# Fitting a minibinder to a methionine-rich surface

How do you cover an oily patch of protein without stranding the polar groups around it? The site on our target, an NAD(P)-dependent oxidoreductase from Lactobacillales, poses that problem. A methionine-rich helix and hydrophobic strand residues lie among loops bearing charged and hydrogen-bonding side chains.

The target sequence: MSSSKTIGIIGGGQLGQMMAISAIYMGHKVIALDPAADCPASRVAEIIVAPYNDVDSLRQLAERCDVLTYEFENVDADGLDA

The starting binder, 82 residues in three helices: NEEERFEILKKIVKAFIRKIDRKRKKGGNPEDIKRLIAELNALIIELQINAMEDGDKEYKERVKSELKEAQRILKEFKKELQ

Here is the predicted structure of the unmutated complex.
């Protein structure tokens, strides 16, 4: 098992929730970014409530997390190359 | 050590990719496929975390290439969920 990290998920829908659960099971912490405060991932992770294209919120997520991933890149309408 | 862990994780990732591919081609349960994709995403994050550790330069370049390919396949699987 690798060391515990903080994983950032862009998107907090159903798939984001499942991804968060798996990451937590592996010993990591999860922060998700989603426009809805009551998104599915809110049940298992801290949520930064913001639109998917909010640069300041994405920067906050990146600063707080060791690794970033997307729930759905096409759905996010964000082609950010990180 | 980290290199041995990475090789084990890589084999597990490849097995998951093959399993997802088989299930979607057979018309498997969409919810089961979604869960497998979420687990694959978490395993790829573990690969990323291991790639952040110290290691042989040549090995690290191979790790980056393999990680990029795994991420490409994951993206394709996520597109099909839509």
């Amino acid at each position: 098992m690798s060391s515990s990290k903080t994983i950032g998920i862009i998107g907090g829908g159903q798939l984001g929730q499942m991804m968060a659960i798996s990451a937590i099971y592996m010993g990591h912490k999860v922060i998700a970014l989603d426009p809805a405060a009551d998104c599915p991932a809110s049940r298992v992770a801290e949520i930064i409530v913001a639109p998917y294209n909010d640069v300041d919120s994405l920067r906050q997520l990146a600063e707080r997390c060791d690794v970033l991933t997307y729930e759905f890149e096409n759905v996010d309408a964000d082609g950010l190359d990180a | 050590n980290e290199e041995e862990r990475f090789e084990i994780l890589k084999k597990i990732v490849k097995a998951f990719i093959r399993k997802i591919d088989r299930k979607r081609k057979k018309g498997g349960n969409p919810e089961d496929i979604k869960r497998l994709i979420a687990e694959l995403n978490a395993l790829i994050i573990e690969l990323q975390i291991n790639a952040m550790e110290d290691g042989d330069k040549e090995y690290k370049e191979r790790v980056k290439s393999e990680l990029k390919e795994a991420q490409r396949i994951l993206k394709e699987f996520k597109k099909e969920l839509q």

The structures and binding effects described here may be plausible, but all are computed, not measured. Each trial mutates the working design, meaning the best binder so far, and is compared with it.

## 1. K34M

Would K34M help or hurt the predicted interaction? It helps greatly. On helix 2, the binder's lysine hydrogen-bonds to target Q14 and rests against M18. Methionine gives up that bond but nestles against target Q14, L15 and M18, a largely oily patch that probably prefers an uncharged chain.

Elsewhere, binder K78 gains a salt bridge to target E73, and binder Q82 a hydrogen bond to target N74, while binder R5, E31 and I49 lose contacts. K34M enters the working design.

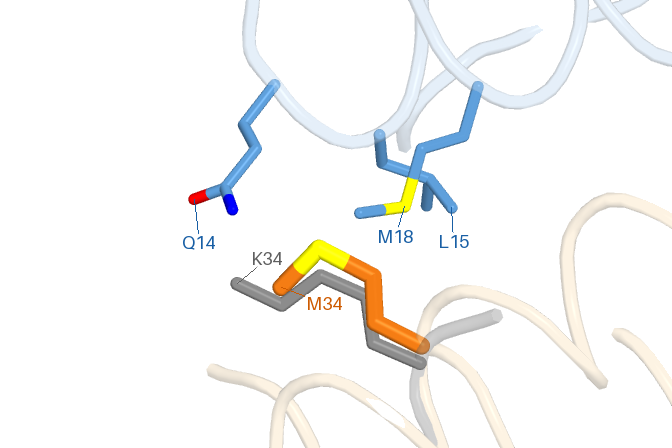
K34M beside target Q14, L15 and M18, with the old side chain in gray, the new one in orange and target residues in blue. Here and below, any dashes link polar atoms that lie close in one sampled model; only those that persist from model to model count as bonds in the text.

## 2. M34F/E46S

Stronger or weaker: which describes the modelled binding of M34F/E46S? Much weaker, with no reliable bound arrangement. Rigid phenylalanine may fit poorly where methionine bends. Serine is probably too short to keep binder E46's hydrogen bonds to target S2 and H28, or its contact with M26. Either mutation could be responsible.

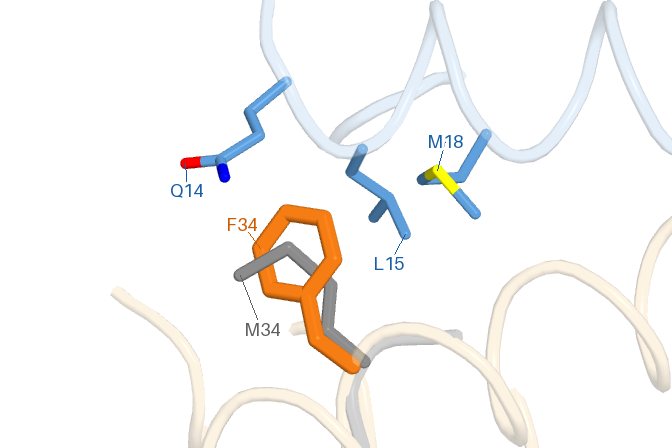
M34F with target Q14, L15 and M18.

## 3. A38N/N41E

If the binder carried A38N/N41E, would predicted binding get stronger? No, it weakens sharply, and the binder's placement becomes uncertain. On helix 2, A38 sits against target M18 and M19, while binder N41 touches target M19 and hydrogen-bonds to T69. Burying a new amide and a negative charge among these methionines is plausibly costly.

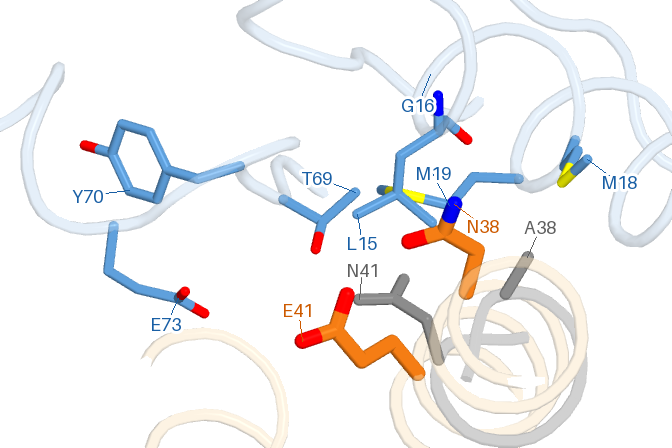
A38N/N41E laid onto the working design's pose, near target residues including M18, M19 and T69.

## 4. E39Q/E53D

What's the computed verdict on E39Q/E53D? No real change. Binder position 39 only grazes target S22, charged or not, and neither acid at 53 holds a lasting contact. These helix 2 mutations seem to have little to disturb, and neither is kept.

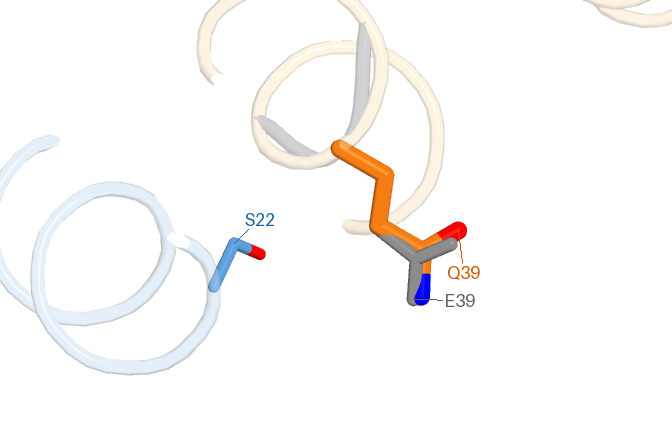
E39Q beside target S22.

## 5. E39Q/A42I

How does E39Q/A42I stack up against the working design? Roughly level in predicted binding. Binder Q39 still just brushes target S22. In mid-helix 2, A42 touches target S22 and M26, whereas the larger isoleucine meets M19, S22 and A23. Binder E53 also gains a hydrogen bond to target S3 and a salt bridge to K5. The new contacts bring no clear benefit, so the working design stands.

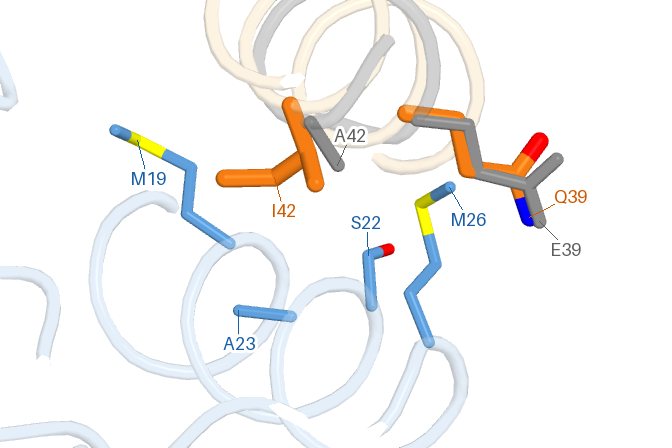
E39Q/A42I with target M19, S22, A23 and M26.

## 6. N41F

Is N41F expected to help or hurt binding? It hurts badly, leaving no dependable model of the complex. Phenylalanine cannot replace the asparagine's hydrogen bond to target T69, and its ring may crowd target M19. Even beside a methionine, a small polar residue can apparently be the better fit.

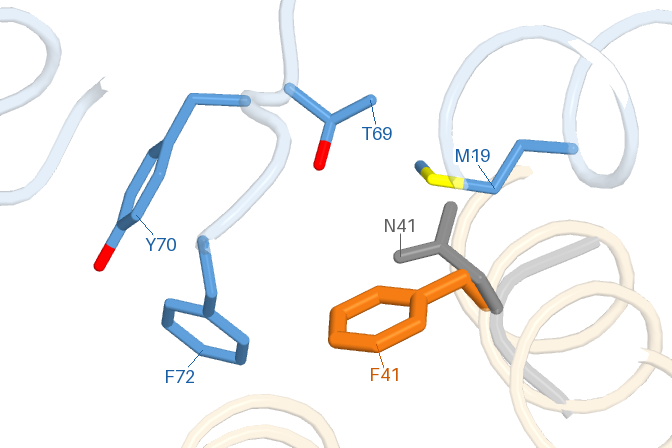
N41F with target M19, T69, Y70 and F72.

## 7. M34F/R35K/E46Y

Is predicted binding stronger or weaker with M34F/R35K/E46Y? Far weaker, and no convincing docked structure emerges. Binder R35 only skims target M18, so lysine looks like the mildest change. The others again replace the flexible M34 and remove the carboxylate that bonds to target S2 and H28, but their effects cannot be separated.

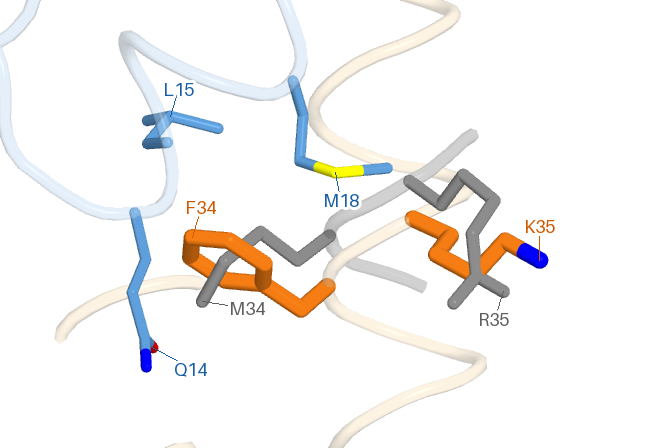
M34F and R35K near target Q14, L15 and M18.

## 8. M34Q/E39Y/I45L

Would M34Q/E39Y/I45L strengthen the modelled binding? No, it weakens greatly, with no trustworthy placement of the binder. Glutamine puts a polar tip back near target L15 and M18, and tyrosine adds bulk at the rim. Leucine moves the branch point of binder I45, which lies on target strand residues I7 and V67. Any of these could contribute.

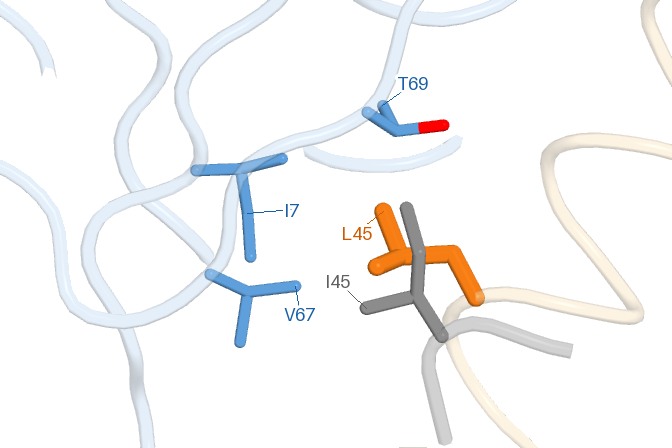
I45L with target I7, V67 and T69.

## 9. A38W/L43I

What's the verdict on A38W/L43I? Very unfavorable: predicted binding is much weaker, and the bound geometry is unresolved. Tryptophan probably overfills the space that alanine occupies against target M18 and M19. Its companion on helix 2, L43I, could also disturb a contact with target M26.

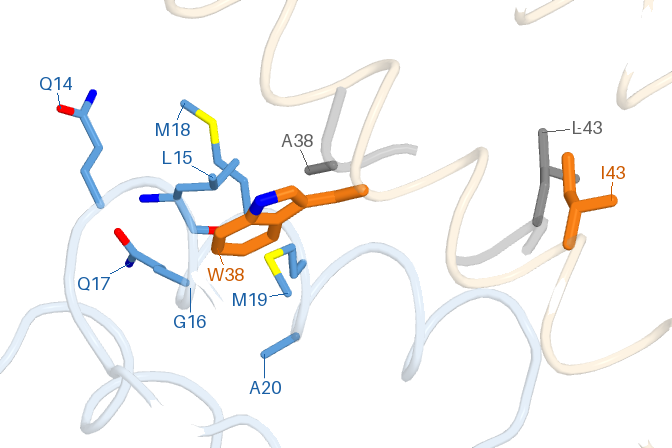
A38W/L43I laid onto the working design's pose, with target Q14 through A20.

## 10. I45V

Where does I45V stand against the working design? About level, by prediction. The shorter valine keeps contact with target I7 and V67 and also meets T69. Both side chains branch next to the backbone, which may explain the tolerance. The working design keeps isoleucine.

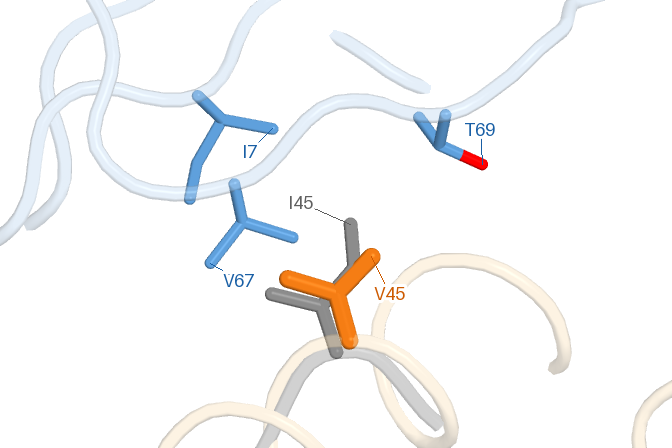
I45V with target I7, V67 and T69.

## 11. E39D/K75R

Would E39D/K75R help or hurt the computed interaction? Neither, really. Aspartate turns a glancing contact with target S22 into a hydrogen bond, perhaps worth little at an edge where water competes. On helix 3, arginine leans on target E73 just as lysine does. Neither is adopted.

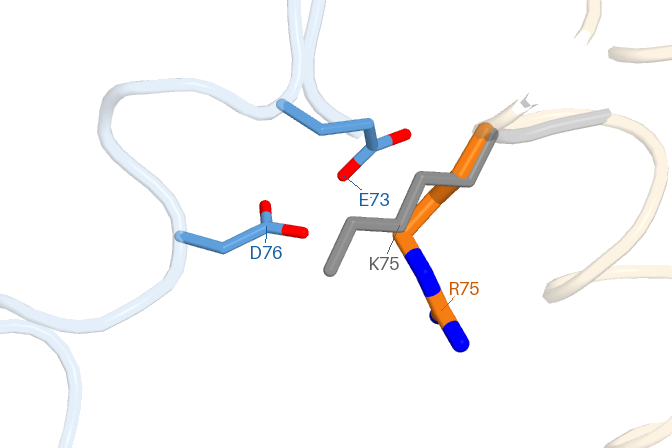
K75R with target E73 and D76.

## 12. I37V/E39K/K78R

Which word suits the predicted binding of I37V/E39K/K78R, stronger or weaker? Weaker, by a wide margin. On helix 3, K78 lies along target L15, E71, F72 and E73 and hydrogen-bonds to the backbone of Y70 and E71. Arginine retains the E73 salt bridge and bonds to Y70, but loses L15, E71 and F72. Its broad, flat tip may suit this loop poorly.

Binder L81 also leaves target F72, and binder Q82 loses its bond to target N74, though binder K79 picks up target E73. On helix 2, V37 drops a faint contact with target L15, and K39 reverses a charge near target S22, so arginine cannot take sole blame.

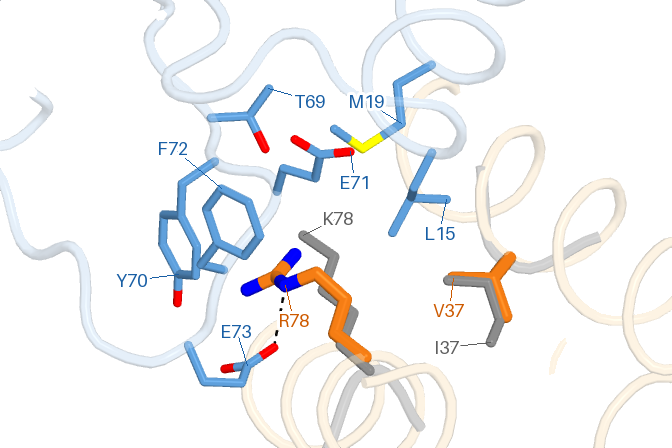
K78R and I37V with target L15, M19 and T69 through E73.

## 13. A42I

With A42I alone, would predicted binding get stronger? No, it stays about the same. Isoleucine adds target M19 and A23 to alanine's S22 and M26. Binder E53 again engages target S3 and K5, and binder L81 reaches target L15, but binder L43 loses target M26. There seems to be room here without much reward, and the mutation is not kept.

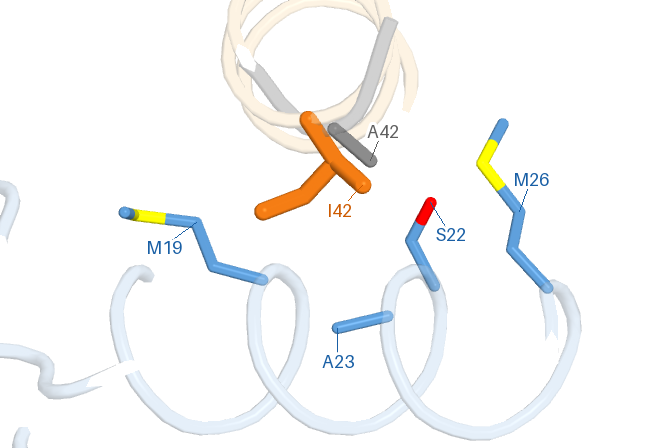
A42I with target M19, S22, A23 and M26.

## 14. Q82S

What's the binding verdict on Q82S? Unfavorable: it is predicted to be weaker. The binder's last residue still touches target F72 but loses its hydrogen bond to N74, presumably because serine lacks glutamine's reach.

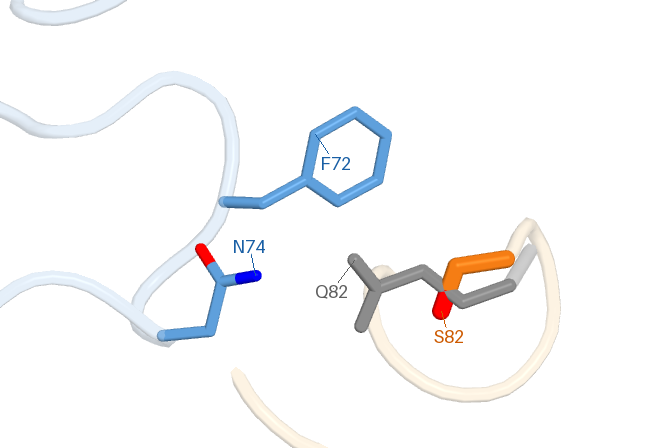
Q82S with target F72 and N74.

## 15. E2Y/F16K

How does E2Y/F16K compare with the working design on predicted binding? It comes out ahead. Neither helix 1 position makes a lasting target contact, before or after. Binder E53 gains its links to target S3 and K5, but those also appear in trials 5 and 13 without benefit, so the contacts don't explain this result. Both mutations join the working design.

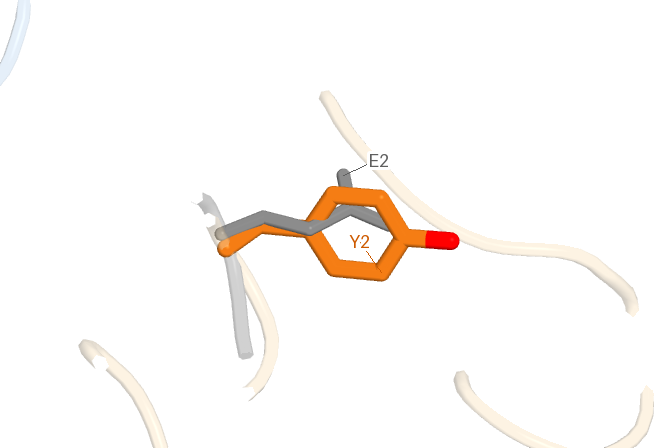
E2Y, with no target residue near enough to draw.

## 16. E39Q/A42I/L67I

Does E39Q/A42I/L67I help or hurt the modelled interaction? It helps. Binder I42 meets target M19, S22 and A23, while both it and binder L43 give up target M26. Binder Q39 still only grazes target S22, and position 67, on helix 3, has no steady target contact.

Since E39Q/A42I makes no real difference in trial 5, the gain may depend on L67I or the altered helix 1, perhaps through packing within the binder. All three mutations are carried forward.

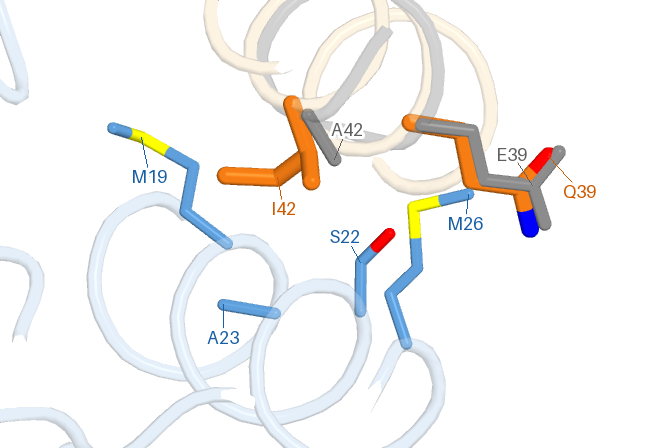
A42I and E39Q with target M19, S22, A23 and M26.

## 17. R5D/E53D/E66F

Is R5D/E53D/E66F predicted to bind more strongly or more weakly? Neither; it is about equal. On helix 1, position 5 trades contact with target S2 for a light touch on M1. Binder D53 keeps the hydrogen bond to target S3 and the salt bridge to K5, though it no longer lies against that lysine. Position 66, on helix 3, makes no lasting contact either way. The working design is unchanged.

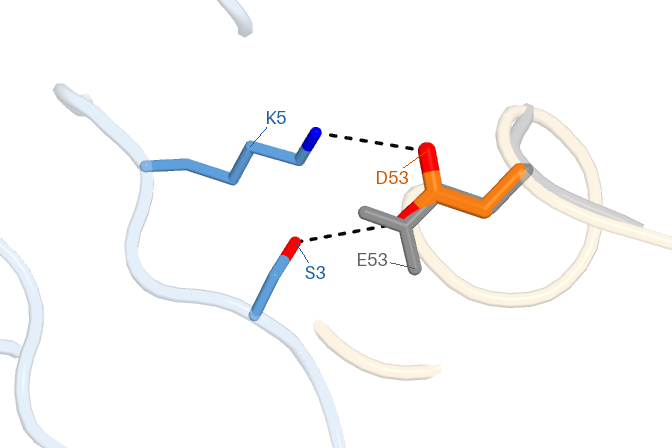
E53D with target S3 and K5.

## What this target wants

The best design comes from trial 16. It carries E2Y/F16K/K34M/E39Q/A42I/L67I and is predicted to bind far better than the starting binder.

Its sequence: NYEERFEILKKIVKAKIRKIDRKRKKGGNPEDIMRLIAQLNILIIELQINAMEDGDKEYKERVKSEIKEAQRILKEFKKELQ

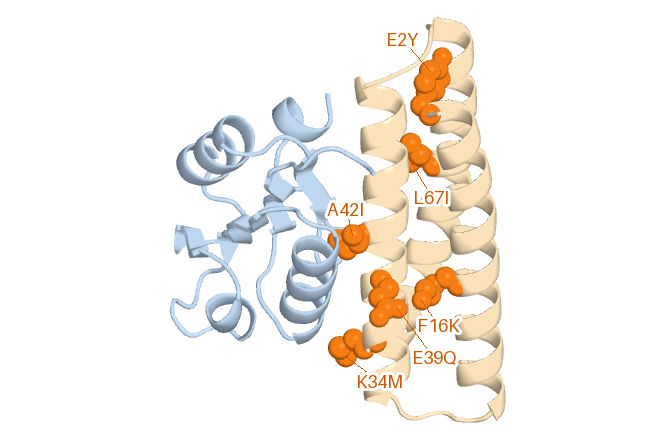
The final complex, with the target in pale blue, the binder in pale orange and side chains that differ from the start as orange spheres.

The predictions favor a closely fitted helix 2. The clearest gain is a flexible, nonpolar methionine at 34, against target Q14, L15 and M18. Beside it, they favor a small residue at 38, asparagine at 41 to bond with target T69, and isoleucine or valine at 45 over target I7 and V67. Position 42 accepts alanine or isoleucine.

Around that core, the favored design reaches the target's loops with polar side chains: E46 for target S2 and H28, an acid at 53 for target S3 and K5, K78 for the target's Y70 to E73 stretch, and Q82 for target N74.

The predictions argue directly against phenylalanine at 41 and serine at 82. Less certainly, because these mutations come in combinations, they discourage phenylalanine or glutamine at 34, larger residues at 38, replacing E46, and arginine at 78.